Scientist: The surface in question is a strand edge and a neighbouring hydrophobic patch on a TfoX family protein from Hyphomicrobiales, covered by an 88-residue minibinder.

The target sequence is MFGGAGVYCDGLMFGLVAGEVLYFRVDAGNGAAFAAEGLEPFTYQARGRDVVLPYRRVPERLFDDPDEMTAWAREALAAARRAAARRRPRHGRSRP

The binder starts as MSLIEFLARVEEALPRVSDSLITIAFEGDGKNAYRVFRRDKKDPSSIKRYYAEQDGDKLTITSEKGESREFTVKSLEEAFEAFSKVVQ

Co-folded model of the target and the binder:
């Protein structure tokens, strides 16, 4: 990747930009909306393998609808917050 | 359109995401070095700049003041996390 960006709120990355495409973070809480519109995940090559990140392409129509864009962005931020919460607490990392 | 122009479009489209919106852009030189730009939506005229260089798994991020931090980065996600820690 020669150029790209992370979009962060309160230190949490919820958006990713590559190749003039915006991707939002997804999980089980918000992924159905993306699947319903057939929106592809972000992938990149590493060590000869495709790596799939938990980000999916944002529909182009949202750039013309600020209220809906904001709603989708808030869901992506919620997904980012859930992921961050799952990585904590530090002393309670995965139990045996 | 340029990465920065597209990011401005993205930032404009996200007017009500709460608290603070920070965009950290990077543009590579085609080898192992990157110019890094931090944009804060609350103050879009104030762009902070960093330089990043990757050598294998080592990512070094250097501020305009010359302060450097090193990270072990084995994935793109870890690189994004490293940027977040430096630019807070």
């Amino acid at each position: 990747m020669f150029g790209g960006a992370g979009v962060y709120c309160d230190g949490l990355m919820f958006g990713l930009v590559a190749g003039e495409v915006l991707y939002f973070r997804v999980d089980a809480g918000n992924g159905a909306a993306f699947a319903a519109e057939g929106l592809e995940p972000f992938t990149y090559q590493a060590r000869g393998r495709d790596v799939v990140l938990p980000y999916r392409r944002v529909p182009e129509r949202l750039f013309d609808d600020p209220d809906e864009m904001t709603a989708w962005a808030r869901e992506a931020l919620a997904a980012a917050r859930r992921a961050a919460a799952r990585r904590r607490p530090r002393h309670g990392r995965s139990r045996p | 359109m340029s990465l920065i122009e597209f990011l401005a479009r993205v930032e404009e489209a996200l007017p009500r995401v709460s608290d603070s919106l920070i965009t950290i852009a990077f543009e590579g030189d085609g080898k192992n070095a990157y110019r890094v730009f931090r944009r804060d939506k609350k103050d879009p005229s104030s762009i902070k700049r960093y330089y990043a260089e990757q050598d294998g798994d080592k990512l070094t991020i250097t501020s305009e003041k010359g302060e450097s931090r090193e990270f072990t980065v084995k994935s793109l996600e870890e690189a994004f996390e490293a940027f977040s820690k430096v630019v807070q």

Colleague: All the structures and binding outcomes here are computed, not measured. Each variant is compared with the parent, the best design so far, and replaces it only if predicted to be better.

Scientist: Binder Ser20 skims target Tyr8, Cys9 and Asp10, while Ile22 pairs its backbone with Tyr8. How does p.Ser20Gly + p.Ile22Phe change affinity?

Colleague: The prediction is that it falls. Phe22 rests against target Tyr8 and pairs with Gly6 instead. That suggests an unhelpful shift in strand register, though either mutation could be responsible.

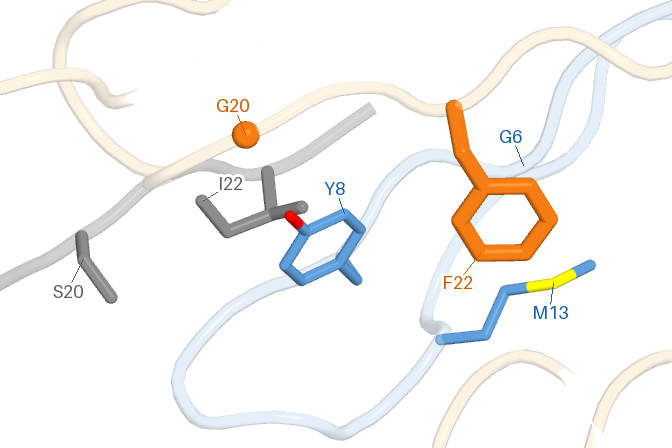
Binder p.Ser20Gly + p.Ile22Phe near target Gly6, Tyr8 and Met13, with old side chains gray, new ones orange and target residues blue. The close-ups each come from a single predicted structure, whose polar contacts are dashed; the discussion ignores those that don't recur across predictions.

Scientist: Binder Pro15 makes no lasting contact, and Phe26 lies against target Met1, Gly4 and Ala5. Does p.Pro15Lys + p.Phe26Tyr push affinity up or down?

Colleague: Up, as modelled, so this becomes the parent. Tyr26 keeps Gly4 and Ala5, Lys15 has no regular partner, and binder Leu14 gains target Phe24. Removing proline may relax the first helix, but neither mutation is isolated.

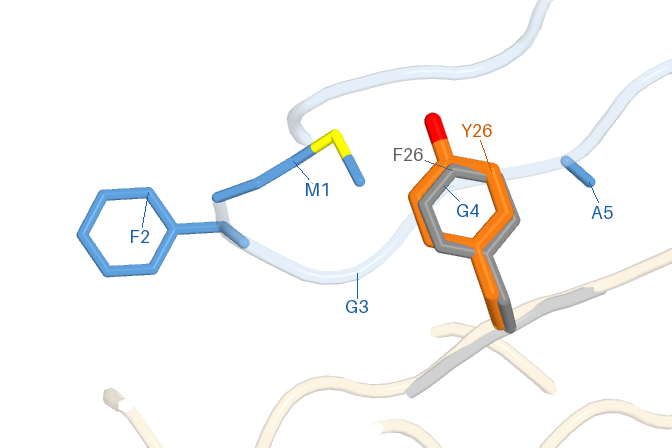
Binder p.Phe26Tyr beside target Met1 through Ala5.

Scientist: Binder Phe6 nestles among target Val17, Glu20, Val21, Leu22 and Phe63; Ala13 meets Phe63 and Met69. Should I worry about p.Phe6Trp + p.Ala13Phe?

Colleague: Yes, binding is predicted to worsen. Trp6 retains only Glu20 and Phe63, Phe13 finds no new partners, and binder Arg9 and Val10 lose Phe63. Two larger side chains may prop the helix away.

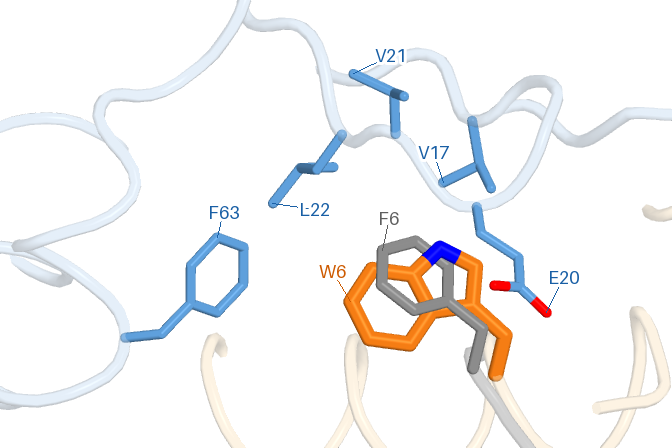
Binder p.Phe6Trp with target Val17, Glu20, Val21, Leu22 and Phe63.

Scientist: Binder Ile24 pairs with target Gly6 and leans on Tyr8. What is your verdict on p.Ile24Val?

Colleague: Neutral; computed binding is flat. Valine keeps both interactions, presumably because it is also beta-branched and suits a strand.

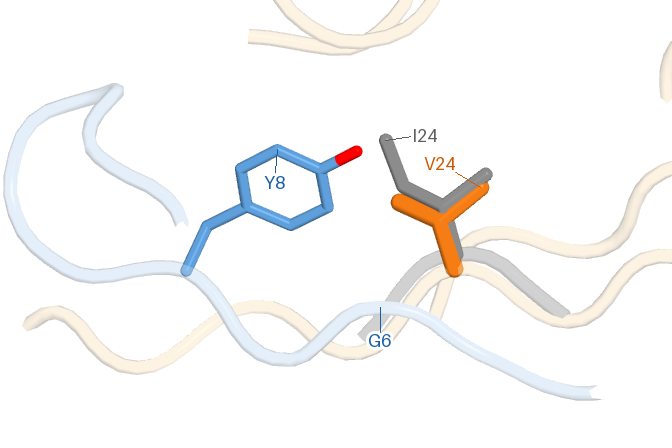
Binder p.Ile24Val beside target Gly6 and Tyr8.

Scientist: Binder Leu21 sits against target Phe14. What does p.Leu21Val do to affinity?

Colleague: Probably little, by the prediction. Valine only grazes target Ala5 and Gly6, and the binder shifts. Its Leu3 trades target Gly3 and Gly4 for Phe2 and Glu20, so gains may offset losses.

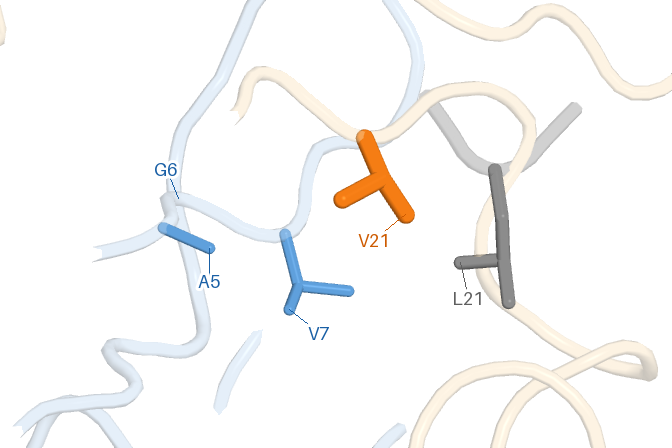
Binder p.Leu21Val near target Ala5, Gly6 and Val7.

Scientist: Binder Ser2 just brushes target Glu20. Which way do you think p.Ser2Pro moves affinity?

Colleague: Neither way, the prediction suggests. Proline makes no persistent contact, but serine seemingly offered little to lose.

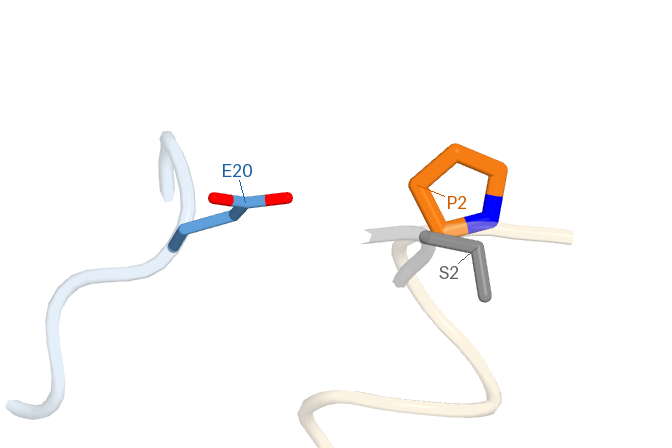
Binder p.Ser2Pro near target Glu20.

Scientist: Binder Phe6 occupies its hydrophobic pocket, and Glu77 touches target Leu53. Might p.Phe6Trp + p.Glu77Tyr wreck binding?

Colleague: It is expected to weaken it. Tyr77 still meets Leu53, but Trp6 loses target Val17 and Leu22, and the binder moves. Tryptophan is a suspect again, though it has company both times.

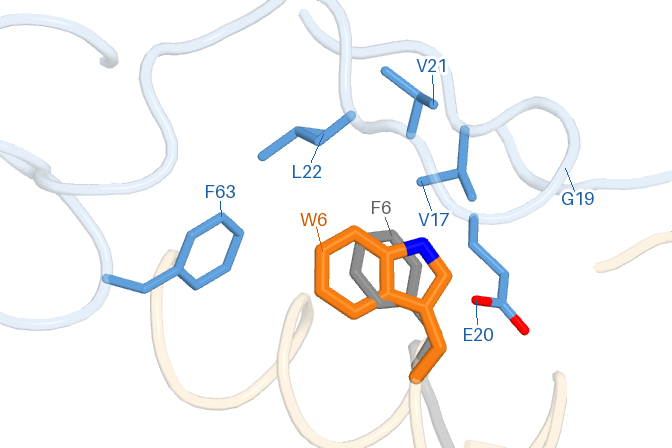
Binder p.Phe6Trp with target Val17, Glu20, Val21, Leu22 and Phe63.

Scientist: Binder Arg16 forms a salt bridge with target Asp67 and a backbone hydrogen bond to Arg74; Tyr26 covers Gly4 and Ala5. How would you judge p.Arg16Phe + p.Tyr26Phe?

Colleague: Favourable; predicted binding rises, and both are carried forward. Phe16 keeps the backbone bond, so the salt bridge looks dispensable. Phe26 covers target Gly3 and Gly4, and binder Phe80 gains Ala5 and Gly6. Position 26 is back where it began, leaving Lys15 and Phe16 to share the net gain.

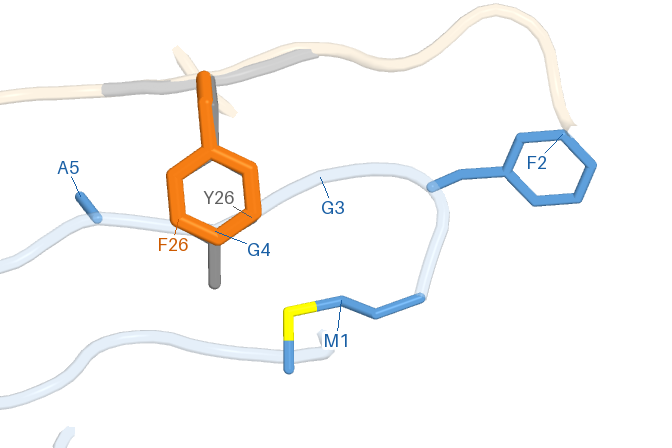
Binder p.Tyr26Phe beside target Met1 through Ala5.

Scientist: Binder Leu3 rests on target Gly3 and Gly4. How does p.Leu3Tyr affect affinity?

Colleague: It lowers the predicted affinity. Tyrosine keeps both contacts and adds a hydrogen bond to the Gly4 backbone, yet binder Leu7 loses target Ala5 and binder Thr23 loses target Val7. The ring may unsettle nearby packing.

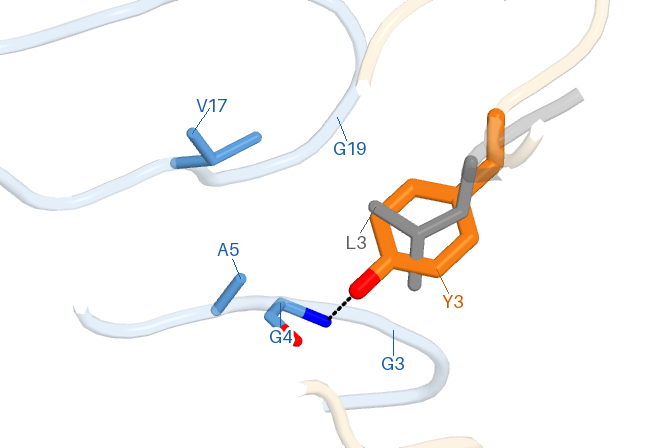
Binder p.Leu3Tyr near target Gly3, Gly4 and Ala5.

Scientist: Binder Leu21 contacts target Val7 and Phe14, while Tyr34 has no consistent target partner. Is affinity higher or lower with p.Leu21Phe + p.Tyr34Gly?

Colleague: Far lower, as computed. Phe21 swaps Phe14 for Cys9, and binder Gly28 loses its backbone pairing with target Phe2. Gly34 stays off the interface, but glycine could destabilise the binder's second strand. The two effects can't be separated.

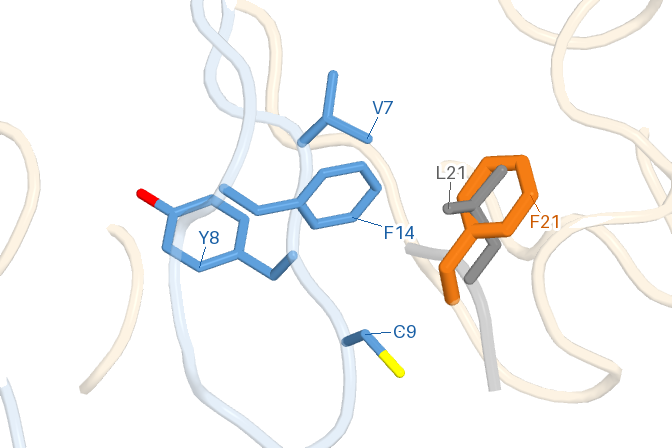
Binder p.Leu21Phe with target Val7, Cys9 and Phe14.

Scientist: Binder Arg9 forms a salt bridge with target Glu60 and lies along Phe63. Is p.Arg9Met cause for concern?

Colleague: No, modelled binding hardly changes. Methionine loses the bridge and scarcely reaches Phe63. Perhaps the charges were nearly as well satisfied by water.

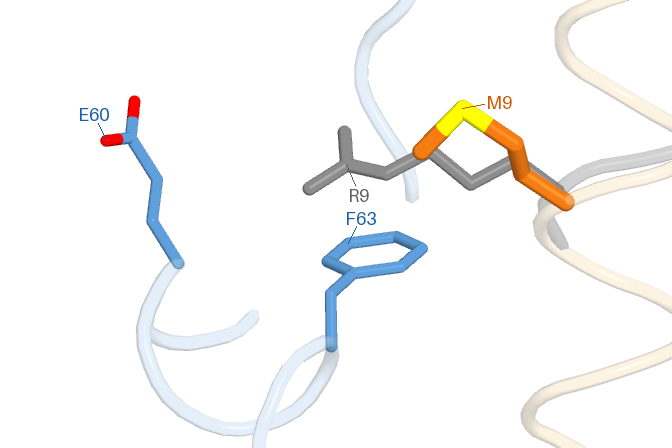
Binder p.Arg9Met near target Glu60 and Phe63.

Scientist: Binder Leu7 fits against target Ala5 and Val17. Your verdict on p.Leu7Phe?

Colleague: Strongly unfavourable; predicted binding drops sharply. Phenylalanine adds target Gly4, but binder Leu3 loses that contact and binder Phe16 loses its bond to target Arg74. The rigid ring probably takes too much room.

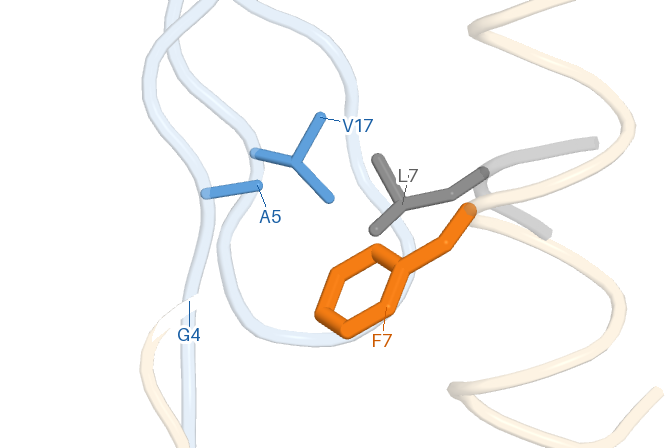
Binder p.Leu7Phe against target Gly4, Ala5 and Val17.

Scientist: Binder Leu14 reaches target Phe14, Phe24 and Met69; binder Val17 meets Thr70 and Ala73. How does p.Leu14Ala + p.Val17Ile change affinity?

Colleague: It greatly reduces it in the prediction. Ala14 manages only a glancing contact with Met69, while Ile17 touches target Phe14 and Ala73. An emptied hydrophobic pocket is a plausible cause, although isoleucine may contribute.

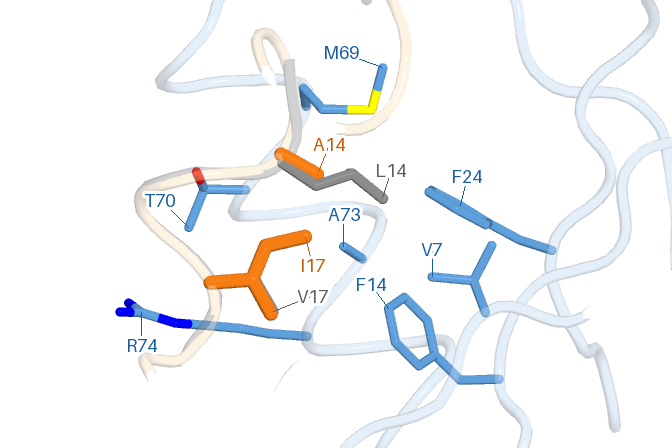
Binder p.Leu14Ala + p.Val17Ile with target Phe14, Phe24, Met69, Thr70 and Ala73.

Scientist: Binder Ser20 now hydrogen-bonds to target Asp10. Would p.Ser20Gly alone push affinity up or down?

Colleague: Up, computationally, making it the new parent. Glycine merely skirts Cys9 and Asp10, but the binder resettles, and its Val17 gains packing and a backbone bond with target Arg74. A more flexible loop may allow that. The earlier loss could therefore reflect p.Ile22Phe, though that parent differed.

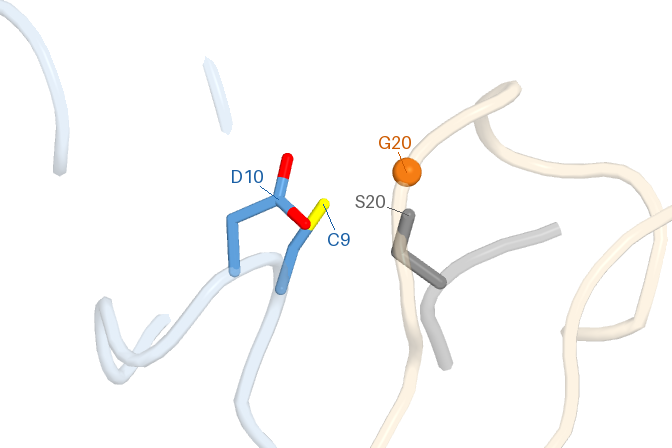
Binder p.Ser20Gly beside target Cys9 and Asp10.

Scientist: Binder Val17 now sits on target Ala73 and Arg74, and Glu77 has no stable contact. Should p.Val17Asp + p.Glu77Thr worry me?

Colleague: Yes, binding is predicted to suffer badly. Asp17 hardly reaches Arg74 despite the opposite charge, and Thr77 only brushes target Tyr44 and Leu53. The binder shifts, its Leu14 losing target Phe24. A charge probably suits valine's nonpolar site poorly, but the mutations come together.

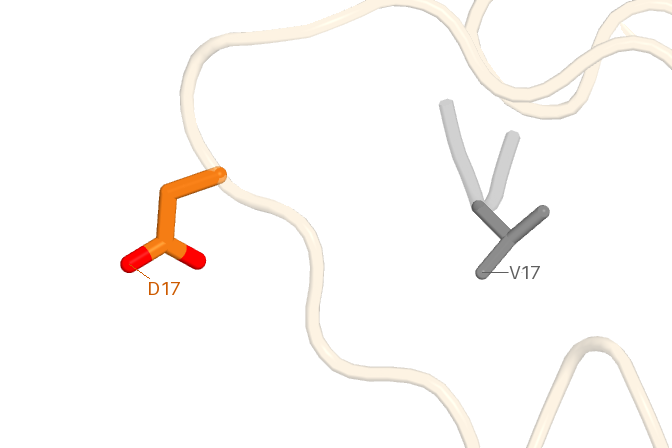
Binder p.Val17Asp, with no target residue close enough to draw.

Scientist: Binder Ile22 touches target Cys9, and Leu76 touches Tyr8. How do you rate p.Ile22Met + p.Leu76Arg?

Colleague: Neutral; expected binding stays level. Met22 adds target Phe14, while Arg76 nearly loses Tyr8. Either both are tolerated or their effects cancel.

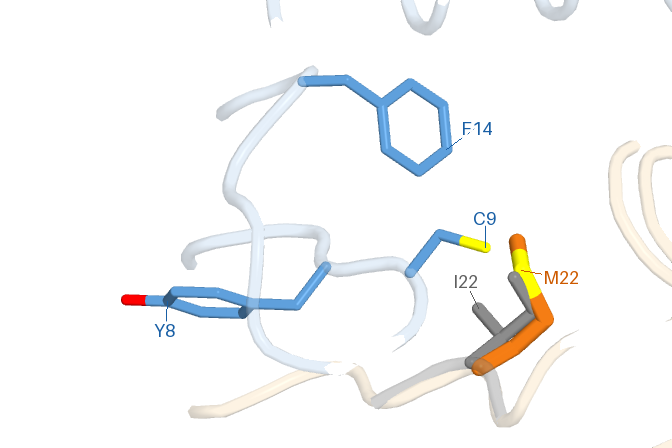
Binder p.Ile22Met with target Tyr8, Cys9 and Phe14.

Scientist: Binder Phe6 still contacts target Val17, Glu20, Val21, Leu22 and Phe63. What does p.Phe6Trp do by itself?

Colleague: It lowers predicted affinity steeply. Tryptophan loses target Val17 and Leu22, as in both earlier pairings, and the binder shifts, its own Val17 leaving target Arg74. This mutation suffices for the loss, probably because indole is too large for the pocket.

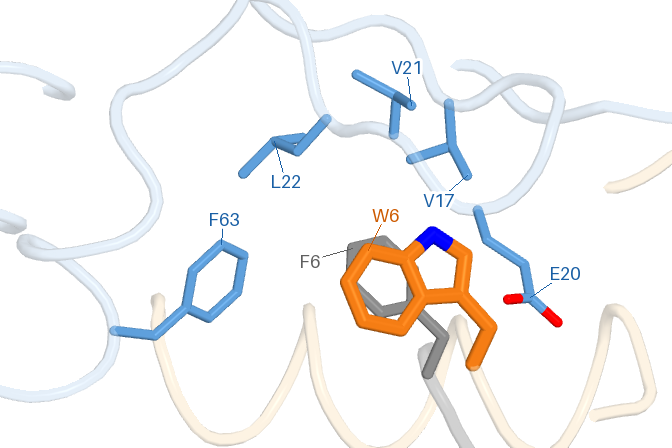
Binder p.Phe6Trp with target Val17, Glu20, Val21, Leu22 and Phe63.

Scientist: Binder Ile4 makes no sustained contact, and Leu76 leans on target Tyr8. Which way does p.Ile4Glu + p.Leu76Arg send affinity?

Colleague: Neither way, as modelled. Glu4 stays clear of the target, while Arg76 both lies against Tyr8 and hydrogen-bonds to it. Arginine's long stem may stand in for leucine.

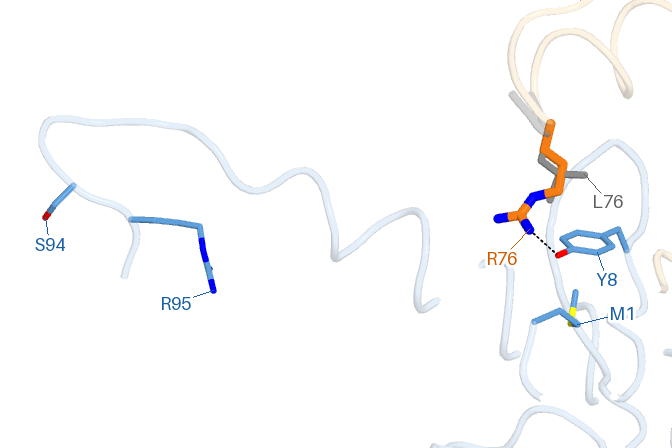
Binder p.Leu76Arg near target Met1, Tyr8, Ser94 and Arg95.

Scientist: Which design comes out best overall?

Colleague: The one carrying p.Pro15Lys + p.Arg16Phe + p.Ser20Gly. It is predicted to bind far better than the start, with a confidently modelled interface.

Its sequence is MSLIEFLARVEEALKFVSDGLITIAFEGDGKNAYRVFRRDKKDPSSIKRYYAEQDGDKLTITSEKGESREFTVKSLEEAFEAFSKVVQ

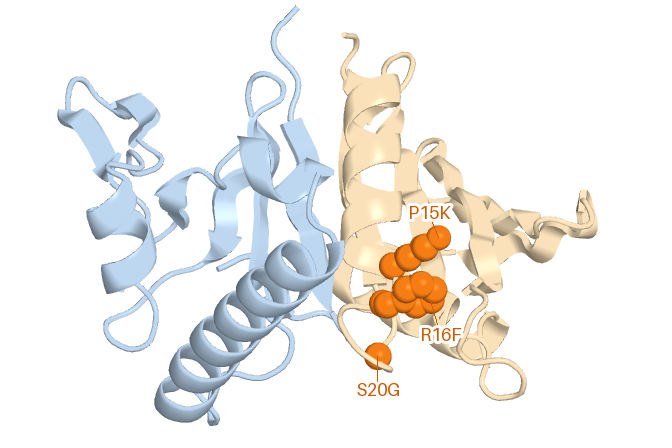
The final complex, with the target pale blue, the binder pale orange and side chains that differ from the start as orange spheres.

Scientist: So what does this target want?

Colleague: The predictions favour closely fitted hydrophobic side chains on the binder's first helix: Phe6 among target Val17, Leu22 and Phe63, Leu7 against Ala5 and Val17, and Leu14 against Phe14, Phe24 and Met69. In the following loop, they favour nonpolar binder Val17 beside target Ala73 and Arg74, and flexible Gly20. Lys15 and Phe16 are favoured together, without clear individual credit.

Backbone bonds secure the strand edge, joining binder Leu21, Thr23 and Ala25 to target Asp10, Tyr8 and Gly6. The salt bridges from binder positions 9 and 16 appear optional.

The predictions argue against tryptophan at binder position 6, tyrosine at 3 and phenylalanine at 7. Less certainly, since these come paired with other mutations, they discourage alanine at 14, aspartate at 17, glycine at 34 and phenylalanine at 13, 21 or 22.